An isoleucine on a helix, with a tyrosine one turn before it and an arginine one turn after, marks this site on a NodB homology domain-containing protein from Paenibacillus beijingensis. The binder is a helical miniprotein of 64 residues. Every complex here is a model, and every binding outcome a prediction drawn from it, with nothing measured.

The target: MKGEKVVALTFDDGPDGRYTPEILDILKRYKVKASFFVVGTQAKKFPDVLKRIADEGHLIGNHTYHHIDLAKASKAKILQEIAYNDILIQRAVGFTPTFVRPPYGALSSEVRAELKSSGRELALWNVDTRDWAGTSVTVMRNNVNCKVKPGSVILMHSFGSGKIRHTVELLPLLIQDLRKQGYTFVTYDQLP

The starting binder: MTFDQIVMELVLLLLKGEINVLEFSEHMEEVGITKEEQKRIIRKKGKDPDEVFERFEEIKKELQ

The predicted pose of the binder on its target:
């Protein structure tokens, strides 16, 4: 979509066997494409769900193998965490992702240098729903509505505690809110 | 990076002593990359897989 009012919905920490499929069902119903930053330990457990993410046209990004703080990791550990997850993803879906999202948004000059030197691209966010904290649907809608602007990247999670039920409940309302405001939904790689 | 490039990058780090050979072996098994697949990639990238695996075994013995 060439319009300036685009937004990217993004989901960290999956896939899982429960909430990720529910999120995918909603996205399909509303005809929305989104982006999923997957953790290697989860990708190993749920390769079929990972394949479904790709088959239904969503972007897959790398969220490290063990969900570590990359800013505290050695060069060798950074490379290993990304590489082994890329391998798992490639085995499930037939390609390796371009984008890496560091857990916690944790960066250092070494992390940035290693991503650049290996031809990988950094994917952050600017709107945090706080779904991970058990935030109510009403408050999450307010968090997004107060901060969203053309080109925004909205952070949610597709795996975690039972609090992710709130993310599932939020998603159709959030899609409707943003459409009413004139936004169209794109995958992370389609942002201007 | 291609799949083959990613695997070869890990092999080269191991050969330089920058990653642990036991962790490498464990992770390759976990992600489903067999020794035969590793050897095929090593050969395709212009190295002798028998020499590379002989070096892996030497590195393992050095950790004892």
């Amino acid at each position: 979509m060439k319009g300036e009012k685009v937004v990217a919905l993004t989901f960290d920490d999956g896939p899982d066997g429960r909430y990720t499929p529910e999120i995918l069902d909603i996205l399909k119903r509303y005809k929305v494409k989104a982006s999923f930053f997957v953790v290697g330990t989860q990708a190993k457990k749920f390769p079929d769900v990972l394949k479904r993410i790709a088959d239904e046209g969503h972007l897959i990004g790398n969220h490290t193998y063990h969900h570590i703080d990359l800013a505290k990791a050695s060069k060798a550990k950074i490379l290993q965490e990304i590489a082994y997850n890329d391998i798992l993803i490639q085995r499930a879906v037939g390609f390796t992702p371009t984008f890496v999202r560091p857990p916690y948004g944790a960066l250092s000059s070494e992390v940035r240098a290693e991503l650049k030197s290996s031809g990988r691209e950094l994917a952050l966010w600017n709107v945090d729903t706080r779904d991970w904290a058990g935030t109510s649907v009403t408050v999450m809608r307010n968090n997004v509505n107060c901060k969203v602007k053309p080109g925004s990247v909205i952070l949610m999670h597709s795996f975690g505690s039972g609090k992710i039920r709130h993310t599932v409940e939020l998603l159709p309302l959030l899609i409707q809110d943003l459409r009413k405001q004139g936004y169209t939904f794109v995958t992370y790689d389609q942002l201007p | 990076m291609t799949f083959d490039q990613i695997v070869m990058e890990l092999v080269l780090l191991l050969l330089k002593g920058e990653i642990n050979v036991l962790e490498f072996s464990e992770h390759m098994e976990e992600v489903g990359i067999t020794k035969e697949e590793q050897k095929r990639i090593i050969r395709k990238k212009g190295k002798d897989p028998d020499e590379v695996f002989e070096r892996f075994e030497e590195i393992k013995k050095e950790l004892q």

That isoleucine is the target's I87, between Y84 and R91. The binder lays its first two helices across this patch. Each candidate mutates the best design so far, the incumbent, and is compared with it.

Would I6N/E30F be preferred over the starting binder, whose I6 rests against the target's A83, D86, I87 and T96 and whose E30 hydrogen-bonds to Y65? Yes, it is predicted to bind far better, and becomes the incumbent. N6, in the first helix, gives up T96 but hydrogen-bonds to D86 and R120. F30, in the second, trades Y65 for K44 and L88. An amide plausibly suits charged neighbors, and a ring can cover leucine, though the credit cannot be divided.

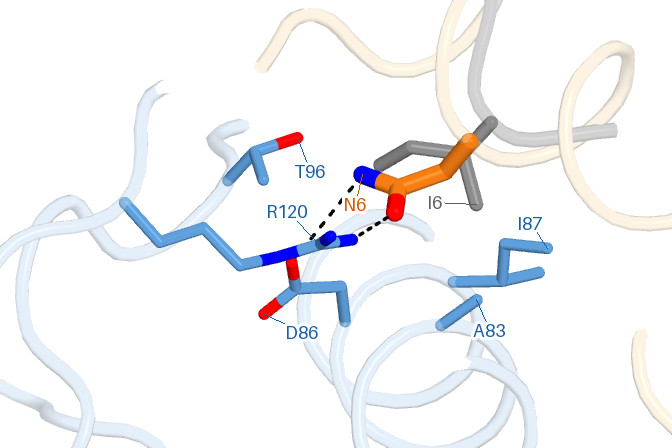
I6N beside target A83, D86, I87, T96 and R120, with the old side chain gray, the new one orange and target residues blue. Each close-up shows one of several predicted models, with close polar atoms joined by dashes; the text follows the consensus of the predictions, so the two can differ.

The binder's F3 leans on the target's Q90 and R91, while E23 grazes Q80 and Y84. Would one expect weaker binding from F3Y/E23F? Yes, far weaker binding is predicted. The model finds no reliable placement. The added hydroxyl or the new ring may crowd the interface, but there are no trustworthy contacts to check.

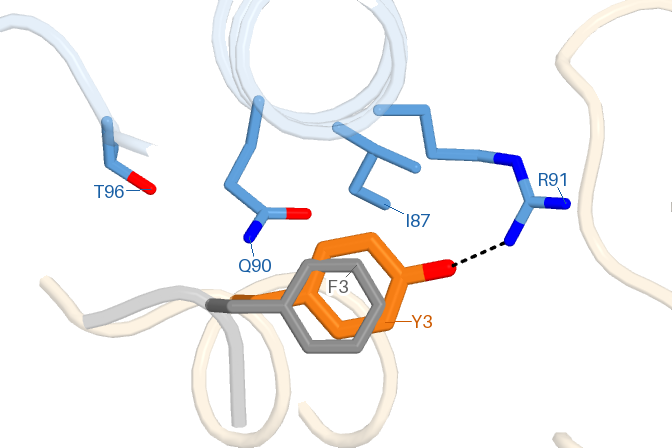
F3Y with target I87, Q90, R91 and T96.

Does predicted binding get worse or better with L14I/E23D, where the binder's L14 has no lasting target contact and E23 skims Q80 and Y84? Better, most likely, and both mutations carry forward. I14 stays clear of the target, and the shorter D23 brushes only Y84. The contacts do not explain the gain.

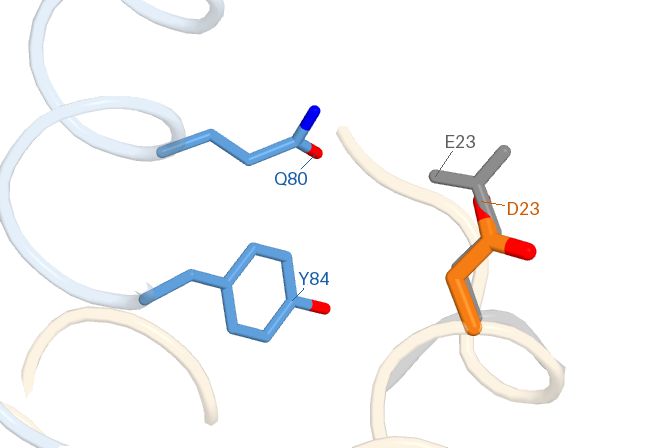
E23D with target Q80 and Y84.

Is L13M/G32Y worth synthesizing on the strength of its predicted binding, given that the binder's L13 touches A76 and the backbone of G32 hydrogen-bonds to R91? No, it is predicted to bind far worse, and no dependable complex emerges. Glycine permits loop shapes that tyrosine resists, so the turn may be disturbed; losing the leucine could also matter.

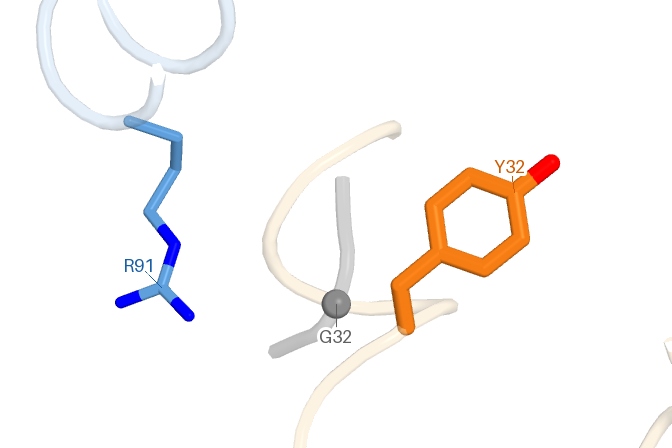
G32Y near target R91, with the variant overlaid on the incumbent's pose.

In the first helix, E9 contacts the target's L79 and forms a salt bridge with R120, while L13 meets A76. Would E9K/L13P be preferred over the incumbent? No, the incumbent is predicted to bind far better. The candidate's position is uncertain. Lysine would put like charges together and proline disrupts helices, so either could be responsible.

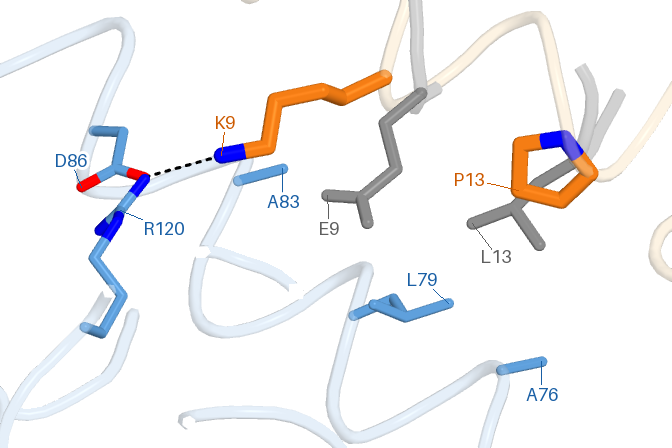
E9K/L13P with target A76, L79, A83, D86 and R120.

Is L13K/E18D expected to bind less well, when the binder's L13 lies against A76 and the loop residue E18 only just reaches it? Yes, much weaker binding is expected, again without a credible placement. Methionine, proline and lysine at 13 have all accompanied this result, suggesting that leucine's compact nonpolar shape matters, although each came with another mutation.

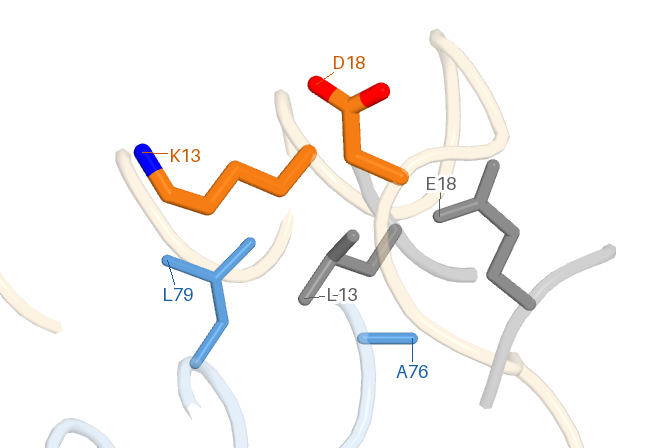
L13K/E18D with target A76 and L79.

The binder's N6 nestles among A83, D86 and I87 and hydrogen-bonds to D86 and R120; D23 brushes Y84. Which way does predicted binding move with N6L/D23E? Toward weaker, most likely. E23 again grazes Q80 and Y84, and L6 keeps the nestled position but loses both hydrogen bonds. That argues for a polar side chain at 6, though undoing E23D may contribute.

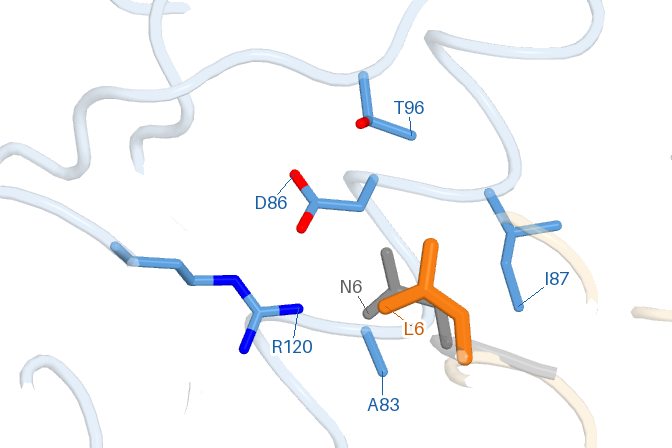
N6L with target A83, D86, I87, T96 and R120.

Would N20S/I33W repay synthesis, changing a loop asparagine that skims the target's Y84 and a loop isoleucine that rests on R91? No, it is predicted to bind less well than the incumbent. S20 still skims Y84, but W33 makes no consistent target contact, and the binder's F3 also loses R91. Tryptophan may be too bulky to sit beside the arginine.

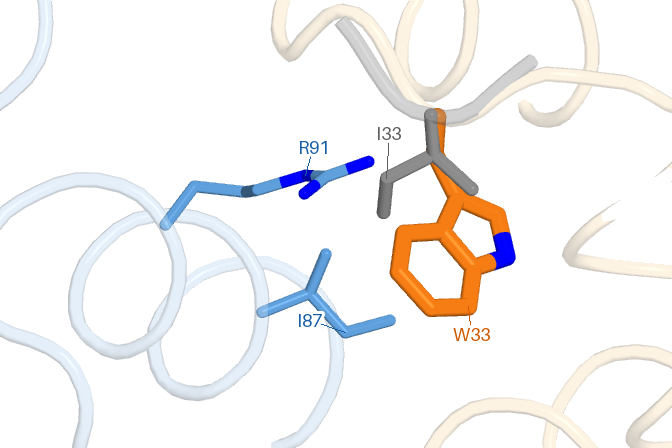
I33W with target I87 and R91.

In the binder's second helix, D23 lightly touches Y84 and M28 lies against I87. Would D23Y/M28K be favored over the incumbent? No, it is predicted to bind far worse, and the model cannot settle its position. A charged lysine would be a poor cover for isoleucine, and a ring at 23 may again be unwelcome.

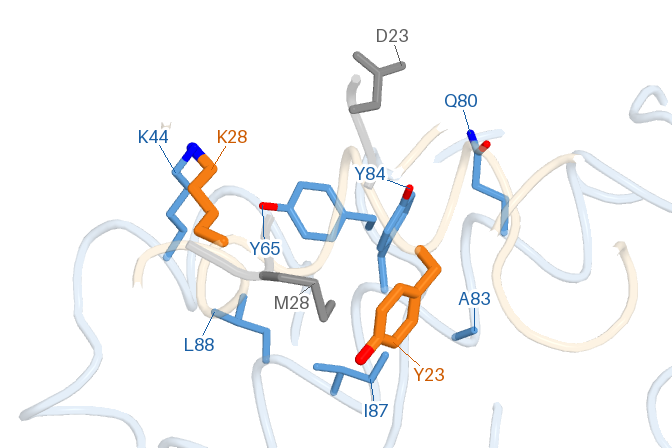
D23Y/M28K overlaid on the incumbent's pose, near target residues including Q80, Y84, I87 and L88.

Would one anticipate a loss from N6S/N20V, with the binder's N6 hydrogen-bonded to D86 and R120 and N20 at the fringe of Y84? Yes, a large loss of binding is predicted. S6 merely grazes I87 and T96, V20 has no regular contact, and the binder's M1 and E9 lose contacts too. Serine is polar but probably too short: position 6 seems to need asparagine's reach as well as its hydrogen bonds.

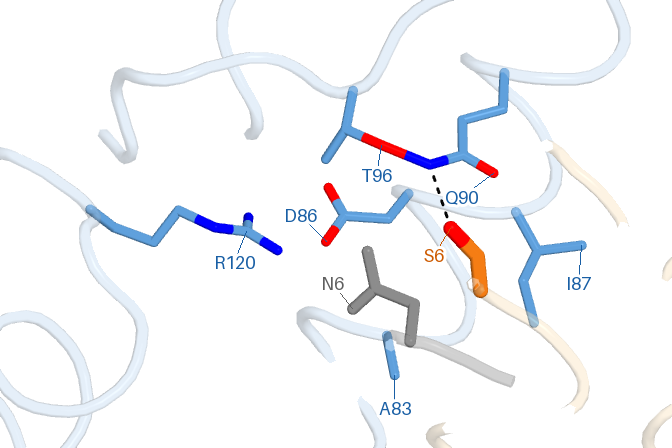
N6S with target A83, D86, I87, Q90, T96 and R120.

The binder's F3 now touches I87, Q90 and R91, and I33 touches R91. Can you tell me whether predicted binding gets worse or better with F3L/I33V? Better, most likely, and this candidate becomes the incumbent. Both smaller side chains keep the same partners, while the binder's M1 regains a backbone hydrogen bond to T96 and H27 reaches L88. Less bulk may let the binder seat more snugly.

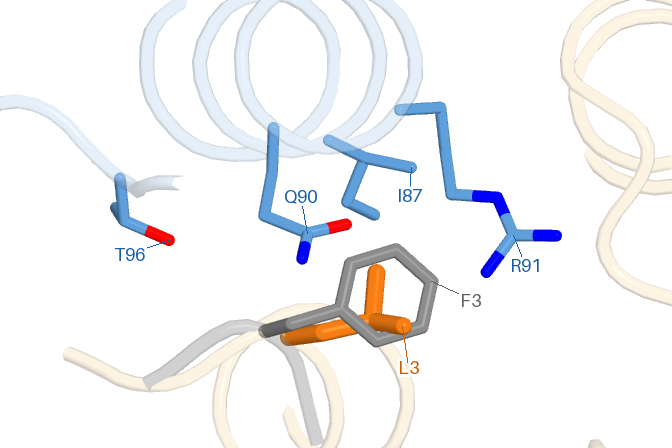
F3L with target I87, Q90, R91 and T96.

Is E9M/L10M worth making, where the binder's E9 touches L79 and pairs with R120, and L10 covers A83 and Y84? No, it is expected to bind far worse. M10 spreads onto L79 and Q80 as well, but M9 keeps only L79, and the binder's L3 and N6 lose their packing against I87 and D86 respectively. Wider contact apparently cannot offset those losses and the missing salt bridge.

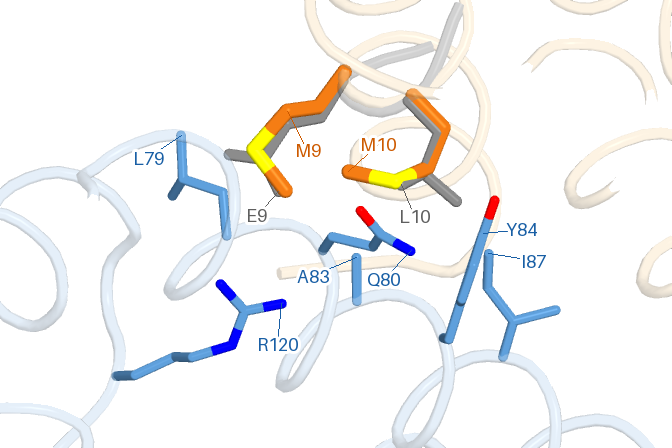
E9M/L10M with target L79, Q80, A83, Y84, I87 and R120.

Two loop residues, I19 and V33, rest against the target's Q80 and R91 respectively. Would I19K/V33A be preferred? No, the incumbent is predicted to bind far better, and the candidate has no convincing placement. Both mutations remove branched nonpolar side chains, which may brace the binder's loops as well as touch the target.

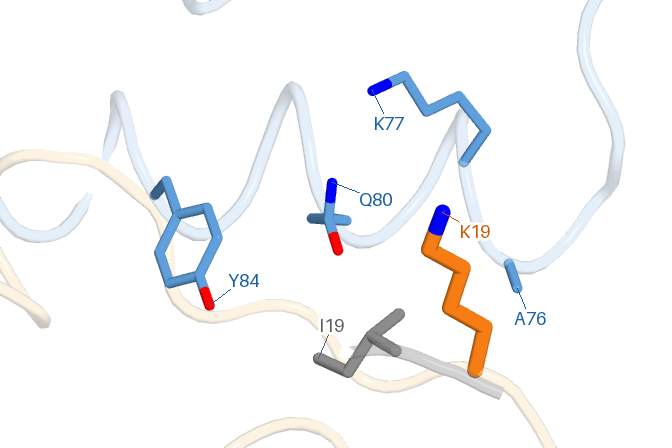
I19K overlaid on the incumbent's pose, with target A76, K77, Q80 and Y84.

Would one expect weaker binding from K35R/K61R, at positions in the third and fourth helices that make no sustained target contact? No, comparable binding is expected, and the incumbent stays. The arginines also remain off the interface and preserve the charge, which probably explains the indifference.

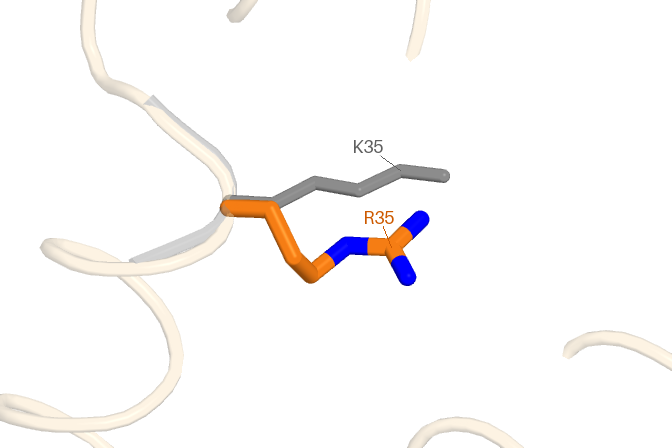
K35R, with no target residue close enough to be drawn.

Is binding predicted to improve or worsen with D23I/V33G, given that the binder's D23 grazes Y84 and V33 leans on R91? It is predicted to worsen greatly, with no reliable complex to inspect. Glycine removes the side chain that met R91, while isoleucine brings nonpolar bulk to a position where only acidic residues have fared well. Either could be the cause.

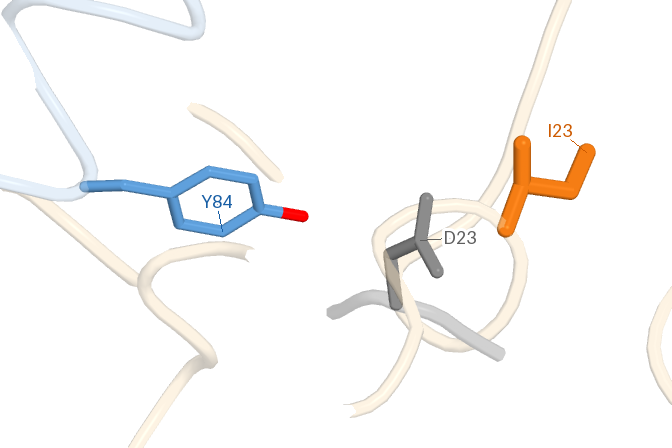
D23I near target Y84, with the variant overlaid on the incumbent's pose.

The best design carries F3L/I6N/L14I/E23D/E30F/I33V. It has a confidently modeled interface and is predicted to bind far better than the start.

Its sequence: MTLDQNVMELVLLILKGEINVLDFSEHMEFVGVTKEEQKRIIRKKGKDPDEVFERFEEIKKELQ

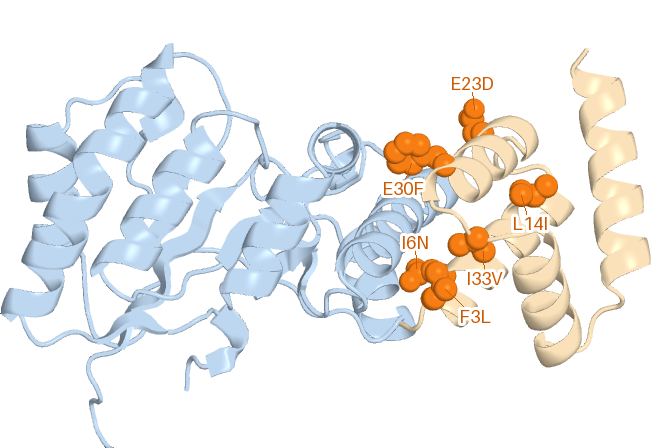
The final complex, with the target pale blue, the binder pale orange and side chains that differ from the start as orange spheres.

What does this target want from a binder? The predictions favor nonpolar cover for its helical face: the binder's L3, V7 and M28 over I87, L10 over A83 and Y84, L13 over A76 and L79, I19 against Q80, and F30 and V31 over L88. Beside that patch they favor specific polar partners, with N6 bonding to D86 and R120 and an acid at 9 facing R120. The target's R91 is held by the backbones of V31 and G32, a salt bridge from E37 and a modest branched side chain at 33.

The predictions disfavor replacing N6, E9, L13 or G32, putting lysine in place of nonpolar contacts, bulky or nonpolar residues at 23, and very large or very small ones at 33. Because the mutations came in pairs, each of these preferences remains an inference.